User: The target is the PepSY-like domain-containing protein from Terrimonas ferruginea.

Target sequence: MKKILLLLLLPLFLLTSCEKEKTIDADDLPASANGFVDTHFPNEGITQVTRVWDDLRISYKVYLTNGARLDFNRQGDIIEMQCHSGLPDSVFPLLVLDYVRTHYPGVFIRGWERDHEIREVKLSNGLKLEFDKHGNFLRIDD

Starting nanobody, numbered sequentially along the chain: QVQLQESGGGLVQPGGSLRLSCAASGTTVGEHIMGWYRQAPGKERELVASITSKGDIFYAESVEGRFTISRDNVKNTLYLQMNSLKPEDTAMYYCRDRKYGSWGQGTQVTVSS

Predicted complex (target, then binder):
């Protein structure tokens, strides 16, 4: 029976979705993550939220209407950001902004990621720069 | 069609209090993330407070401890109780339904002698 097969395929298709990742409602994000989006991306909507389970860690990927992707840890702290058209100035320390504007005029920042004390910034020209948590430049990273 | 109607703004002296209301139709206040925003002259619109459908609340650092966001699901209304008002709180205040991206028309709050 085609109707019975379609019903079985629908539940089976949903069950074969990646168990490491699950689409969730934005209301299920930590309040601090929702606050971060509303503070720095006030004119954007959330198109999708994915909860990710990796190596006993929970994280959240948040996708915005401008194409940005924001990754938060379990506590709702920002850990990675990407936006091909550029990330807003409000997410960076002034020292980082001043460094990029001084040394790379006309280049904008489209990626950011933290790893312990290191903050990696990806520029529109493809370069990756490393800063400390206070915004001091450390090195160019290839 | 989502409609949001803010009210309760006005002129108040420093240290005073106001309670803003946002009456909603076409959406259910208790089922979506709702927020209060403000825009002072010459500045960008900024988040003041938000509340999720589960009741989780976020406040901007500049207002934490002085402002309280709340809602009444029976009246389908979002509130912002503003205490210990300062001149820097002077702004147009907007209600927003994040699911639909809708804004209200705003209500003016002026804190001045």
């Amino acid at each position: 029976m085609k109707k019975i097969l379609l019903l079985l395929l629908l539940p089976l298709f949903l069950l074969t979705s990646c168990e490491k990742e699950k689409t969730i409602d934005a209301d299920d994000l930590p309040a601090s993550a929702n606050g971060f989006v509303d503070t720095h991306f006030p004119n954007e909507g959330i198109t999708q939220v994915t909860r990710v389970w990796d190596d006993l860690r929970i994280s959240y990927k948040v996708y915005l209407t401008n194409g940005a992707r924001l990754d938060f840890n379990r506590q709702g702290d920002i850990i990675e950001m990407q936006c091909h058209s550029g990330l807003p100035d409000s997410v960076f320390p002034l020292l980082v902004l001043d460094y990029v504007r001084t040394h790379y005029p006309g280049v904008f920042i489209r990626g950011w990621e933290r790893d312990h004390e290191i903050r990696e910034v990806k520029l529109s020209n493809g370069l990756k720069l490393e800063f400390d948590k206070h915004g001091n430049f450390l090195r160019i990273d290839d | 069609q989502v409609q949001l109607q803010e009210s309760g703004g006005g002129l108040v002296q420093p240290g005073g209090s106001l309670r803003l209301s946002c009456a909603a139709s076409g959406t259910t206040v208790g089922e979506h993330i709702m927020g209060w925003y403000r825009q002072a002259p010459g500045k960008e619109r900024e988040l003041v407070a938000s509340i999720t459908s589960k009741g989780d609340i976020f406040y901007a650092e500049s207002v934490e401890g002085r402002f309280t966001i709340s809602r009444d699901n029976v009246k389908n209304t979002l509130y912002l109780q503003m205490n210990s008002l300062k001149p820097e709180d002077t702004a147009m205040y907007y209600c927003r339904d994040r699911k639909y991206g809708s804004w209200g028309q705003g209500t003016q709050v002026t804190v001045s002698s």

Reply: Binding has not been measured, so every structure and outcome here is a computed prediction.

User: What's the binding outcome of Thr28Leu + Thr52Met + Arg96Trp?

Reply: A large predicted improvement, and this design becomes the reference, on which further changes are made. In the binder's CDR2, Thr52 only grazes the target, whereas Met52 lies against target Ala31 and Asn34. In CDR3, Arg96 hydrogen bonds to the backbone of target Pro42, while Trp96 rests on target Asp38. Neither residue at binder position 28 makes a steady contact.

Nearby, binder Ile33 trades target Ala26 for Asn34, and binder Ser53 adds a backbone hydrogen bond to target Asp27. Better coverage of the helical surface may explain the gain, but no single change can take the credit.

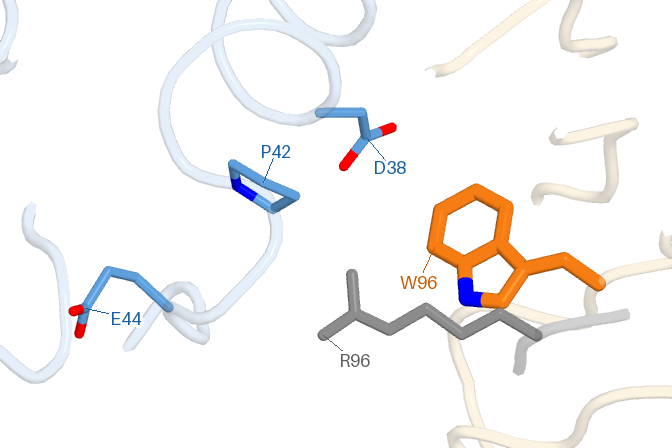
Arg96Trp is shown with the old side chain in gray, the new one in orange, and target Asp38, Pro42 and Glu44 in blue. Dashes in these pictures mark polar contacts in a single prediction; only those that persist from model to model count as bonds in the text.

User: Does Ile33Thr + Ile57Met + Phe58Asp strengthen binding to the target?

Reply: No, predicted binding gets much weaker, and the reference stays. There, binder Ile33 sits against target Asp27 and Asn34, binder Ile57 brushes target Ala31, and binder Phe58 covers target Ala31, Ser32 and Gly35. The variant has no reliable bound position, so its contacts are unknown. Those small target residues plausibly suit a flat ring better than a charged aspartate, though the effects cannot be separated.

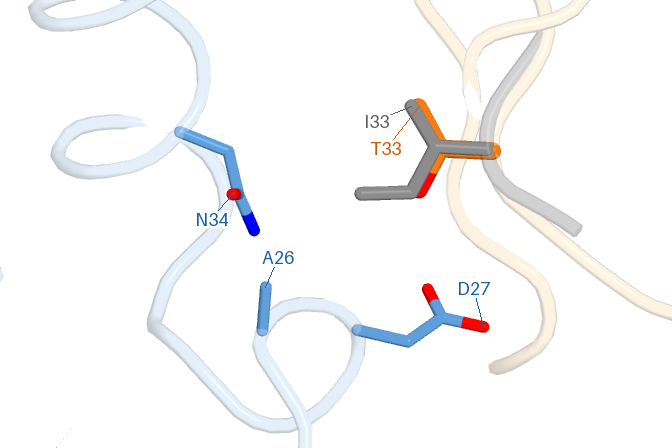
Ile33Thr is overlaid on the reference pose beside target Ala26, Asp27 and Asn34.

User: After Arg98Ser, how well does this binder bind?

Reply: Probably far less well, by the prediction, so the arginine stays. Binder Arg98, in CDR3, lies against target Asn34, hydrogen bonds to it and forms a salt bridge with target Asp38. Serine has neither the reach nor the charge for that, which likely explains why the variant cannot be placed with confidence.

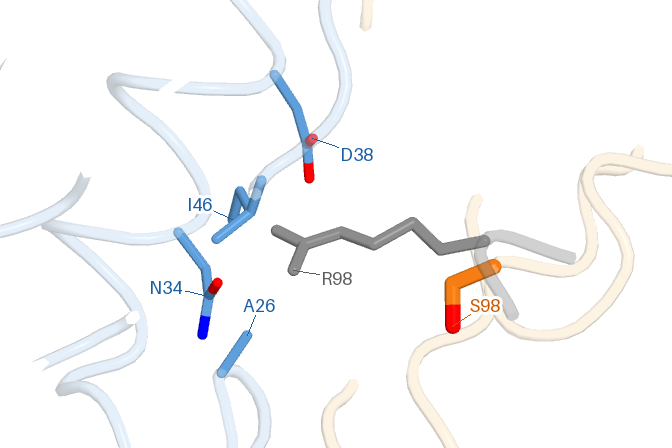
Arg98Ser is overlaid on the reference pose near target Asn34, Asp38 and Ile46.

User: What does Asp56Glu + Ile57Thr do to the binder's affinity?

Reply: It raises the predicted affinity, and both CDR2 changes enter the reference. Binder Asp56 only skims target Ala31, while Glu56, longer by one carbon, settles against it and hydrogen bonds to its backbone. Binder position 57 stays in marginal contact with that alanine. The extra reach is the likelier cause, although it is not tested alone.

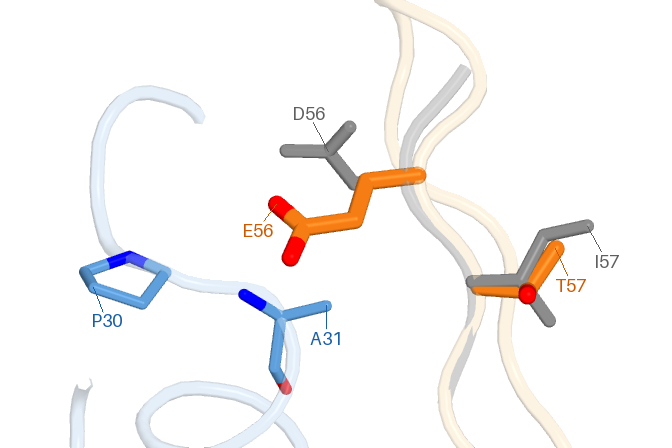
Asp56Glu + Ile57Thr is shown beside target Pro30 and Ala31.

User: What's the binding outcome of Ile33Val + Ser53Gly + Arg98Tyr?

Reply: A large predicted reduction, so none is kept. No dependable complex emerges, but the old contacts suggest reasons. Valine shortens the side chain lying on target Asp27 and Asn34, glycine removes the hydroxyl that bonds to target Asp27, and tyrosine cannot form a salt bridge with target Asp38. Any of these could contribute.

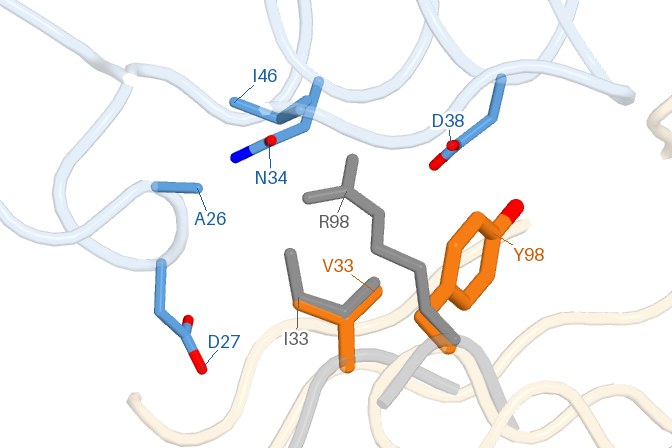
Arg98Tyr + Ile33Val is overlaid on the reference pose with target Asp27, Asn34 and Asp38.

User: Does Arg98Met strengthen binding?

Reply: No, computed binding gets much weaker, and the reference holds. Methionine keeps much of arginine's length and flexibility, yet the variant finds no convincing pose. The reference's Arg98 hydrogen bonds to both the side chain and backbone of target Asn34 and pairs with target Asp38, so a long side chain without that charged tip appears insufficient.

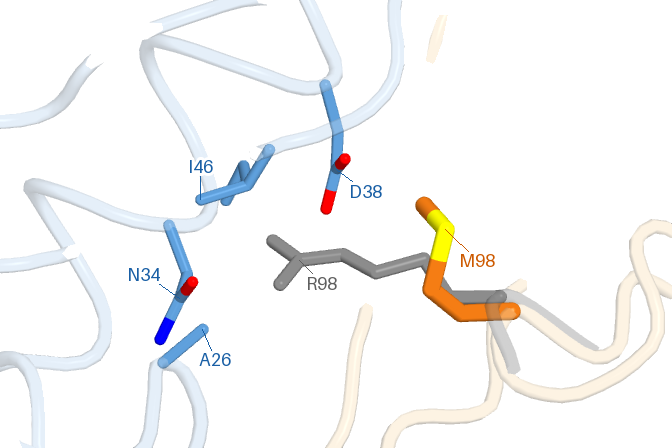
Arg98Met is overlaid on the reference pose near target Asn34 and Asp38.

User: After His32Arg + Lys54Leu + Glu56Arg, how well does this binder bind?

Reply: It is expected to bind far less well, and the changes are dropped. In the reference, binder His32 grazes target Asp27, binder Lys54 forms a salt bridge with target Asp28, and binder Glu56 bonds to the backbone of target Ala31. Leucine cannot keep the salt bridge, and arginine reverses the charge at position 56. Either might matter, but the variant's placement is too uncertain to tell.

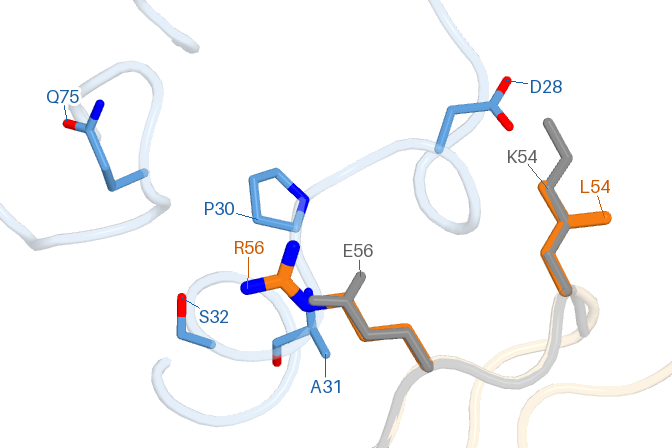
Glu56Arg + Lys54Leu is overlaid on the reference pose with target Asp28, Pro30, Ala31 and Ser32.

User: What does Ile33Thr alone do to affinity?

Reply: It sharply lowers the predicted affinity, so the isoleucine remains. Binder Ile33, in CDR1, rests against target Asp27 and Asn34, and with threonine there is no trustworthy pose. Threonine is similarly branched but smaller and more polar, suggesting that this spot needs nonpolar bulk even though its target neighbours are polar. This change could also account for the loss in the second trial.

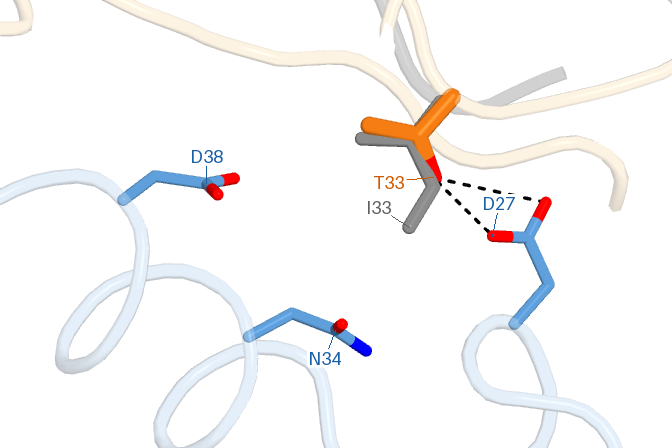
Ile33Thr is shown with target Asp27, Asn34 and Asp38.

User: What's the binding outcome of Thr57Asn + Phe58Tyr + Trp96Phe?

Reply: A large computed reduction, leaving the reference as it is. Binder Thr57 hardly reaches target Ala31, but both aromatic positions make real contacts. Tyrosine adds a hydroxyl to the ring over target Ala31, Ser32 and Gly35, and phenylalanine shrinks the ring on target Asp38. These changes look conservative, and without a reliable pose the cause stays unresolved.

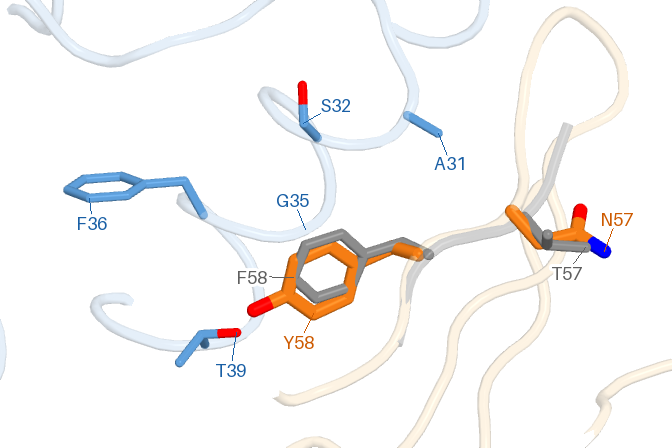
Phe58Tyr + Thr57Asn is overlaid on the reference pose beside target Ala31, Ser32 and Gly35.

User: Does Ile33His strengthen binding?

Reply: No, modelled binding gets weaker, though less severely than with threonine, and Ile33 stays. Binder His33 keeps contact with target Asn34 but leaves Asp27 for Asp38, to which it hydrogen bonds. Binder Ser50 also bonds to target Asp38. However, binder Glu56 loses its hydrogen bond to target Ala31, binder Phe58 comes off that alanine, and binder Arg98 no longer lies against target Asn34. The new bonds apparently do not repay the disturbed fit.

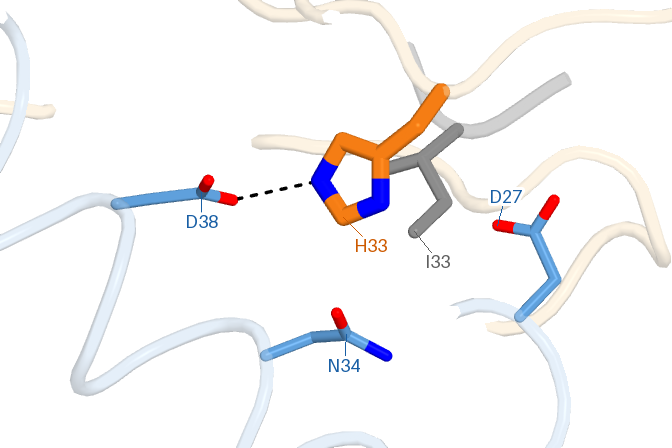
Ile33His is shown with target Asp27, Asn34 and Asp38.

User: After Arg98His, how well does this binder bind?

Reply: Probably much less well, according to the prediction, so the change is discarded. The variant has no credible bound arrangement. Histidine can hydrogen bond, but it is shorter than arginine and mostly uncharged at neutral pH, so it presumably cannot engage target Asn34 and Asp38 in the same way.

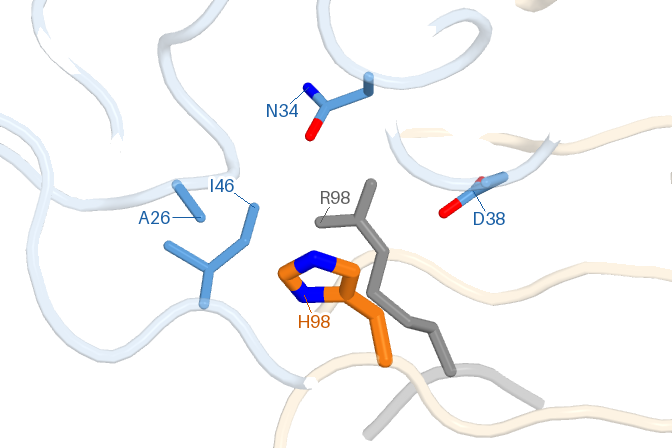
Arg98His is shown near target Ala26, Asn34, Asp38 and Ile46.

User: What does Arg98Asn do to affinity?

Reply: It greatly lowers the expected affinity, and the reference keeps Arg98. Asparagine offers hydrogen bonds from a short, neutral side chain, and again the binder cannot be placed reliably. Together with serine, methionine and histidine, this suggests that bridging target Asn34 and Asp38 takes reach, hydrogen bond donors and positive charge in combination.

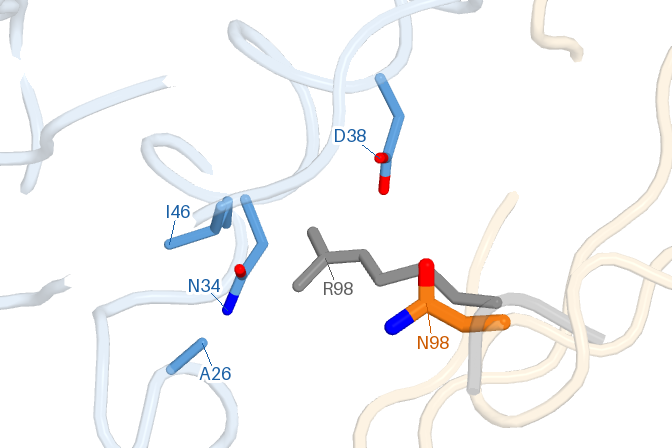
Arg98Asn is overlaid on the reference pose near target Asn34 and Asp38.

User: What's the binding outcome of Lys54Ile + Phe58His?

Reply: A steep predicted reduction, and neither change carries forward. Isoleucine removes the charge that pairs with target Asp28, while histidine puts a smaller, more polar ring at the position covering target Ala31, Ser32 and Gly35. Both are plausible costs, but the pose is uncertain and neither is tested alone.

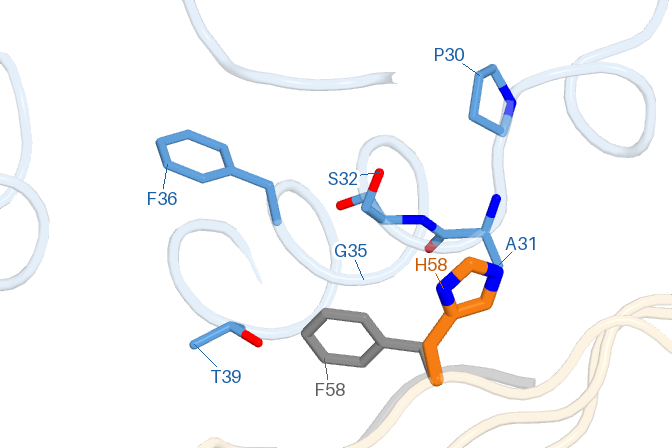
Phe58His is overlaid on the reference pose beside target Ala31, Ser32 and Gly35.

User: Does Gly101Met strengthen binding?

Reply: Yes, it strengthens predicted binding, and Met101 joins the reference. Binder Gly101, in CDR3, has no steady target contact, whereas methionine just reaches Pro42 and Glu44 in a target loop. The binder's framework Tyr37 also comes to rest on target Pro42. Methionine's own contacts are too light to explain much, so the benefit may be indirect, through a better fit at this edge.

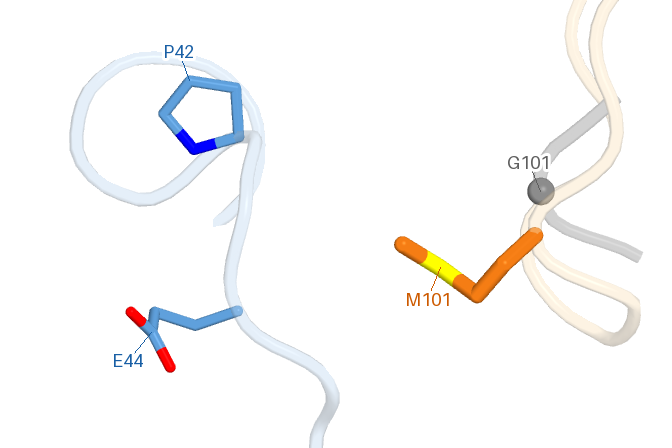
Gly101Met is shown beside target Pro42 and Glu44.

User: After Glu56Asp + Thr57Ile + Trp96Arg, how well does this binder bind?

Reply: Probably less well, as modelled, so the reference stands. All three changes restore starting residues. Binder Arg96 forms a salt bridge with target Asp38 and a hydrogen bond to the backbone of target Pro42, replacing tryptophan's contact with the aspartate. Meanwhile, binder Asp56 only skims target Ala31, position 57 remains marginal, and binder Tyr37 comes off target Pro42. The lost packing may outweigh the added polar contacts.

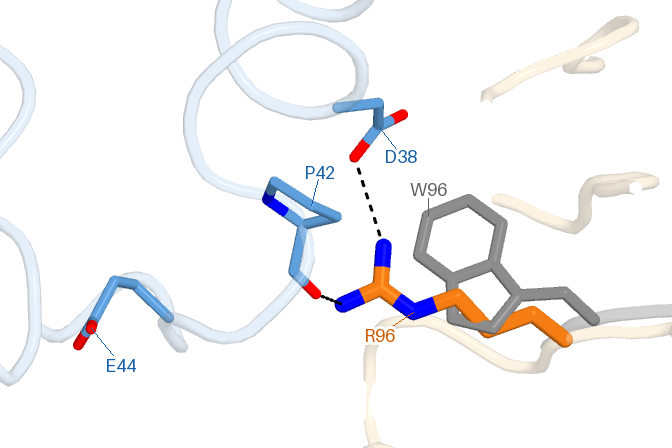
Trp96Arg is shown with target Asp38, Pro42 and Glu44.

User: What does Met52Tyr + Phe58Val do to affinity?

Reply: It lowers the computed affinity by a wide margin, and neither change is kept. Binder Tyr52 retains methionine's contacts with target Ala31 and Asn34 and adds hydrogen bonds to target Asp38 and the Gly35 backbone. Binder Val58 touches target Ala31 and Gly35, where the reference's phenylalanine covers Ser32 and Gly35, and binder Ile33 loses target Asn34. Losing the ring at 58, or crowding from tyrosine at 52, may cost more than the new bonds provide.

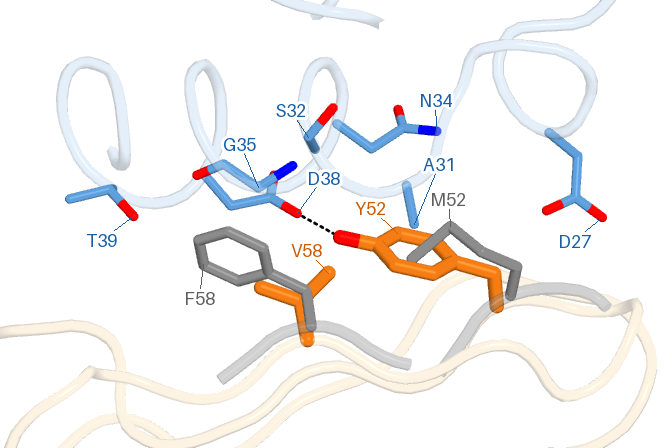
Met52Tyr + Phe58Val is shown with target Ala31, Ser32, Asn34, Gly35 and Asp38.

User: Which design comes out best overall?

Reply: The reference carrying Thr28Leu + Thr52Met + Asp56Glu + Ile57Thr + Arg96Trp + Gly101Met. It is predicted to bind far better than the starting nanobody, with a confidently modelled interface.

Its sequence is: QVQLQESGGGLVQPGGSLRLSCAASGTLVGEHIMGWYRQAPGKERELVASIMSKGETFYAESVEGRFTISRDNVKNTLYLQMNSLKPEDTAMYYCWDRKYMSWGQGTQVTVSS

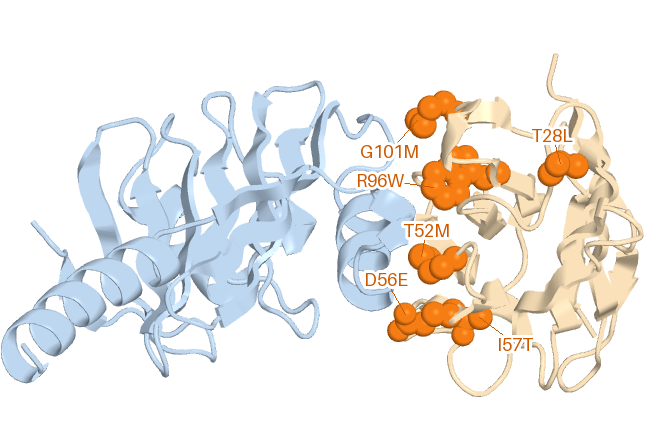
The whole final complex shows the target in pale blue and the binder in pale orange, with side chains that differ from the start as orange spheres.

User: What does this target want from a binder?

Reply: The predictions favor close packing along the target's helical surface from Asp27 to Thr39, with positive charges facing its Asp28 and Asp38. The clearest preferences, each tested by single changes, are binder Arg98, bridging target Asn34 and Asp38, and nonpolar binder Ile33, against target Asp27 and Asn34.

Evidence from combined changes is less direct. It favors binder Phe58 over target Ser32 and Gly35, flexible Met52 on target Ala31 and Asn34, broad Trp96 on target Asp38, and Glu56 with the reach to touch target Ala31, although its hydrogen bond does not persist. It also supports keeping the binder's Ser53 hydroxyl for target Asp27 and its Lys54 charge for target Asp28. In the framework, binder Tyr37, Arg45 and Leu47 meet the target between Asp38 and Asn43, and adding binder Met101 near the target loop is favored.

The predictions argue against replacing the binder's Arg98 or making position 33 polar and, less certainly, against altering Phe58 or removing the charge at 54. Extra hydrogen bonds or salt bridges do not appear to help here when they come at the expense of existing packing.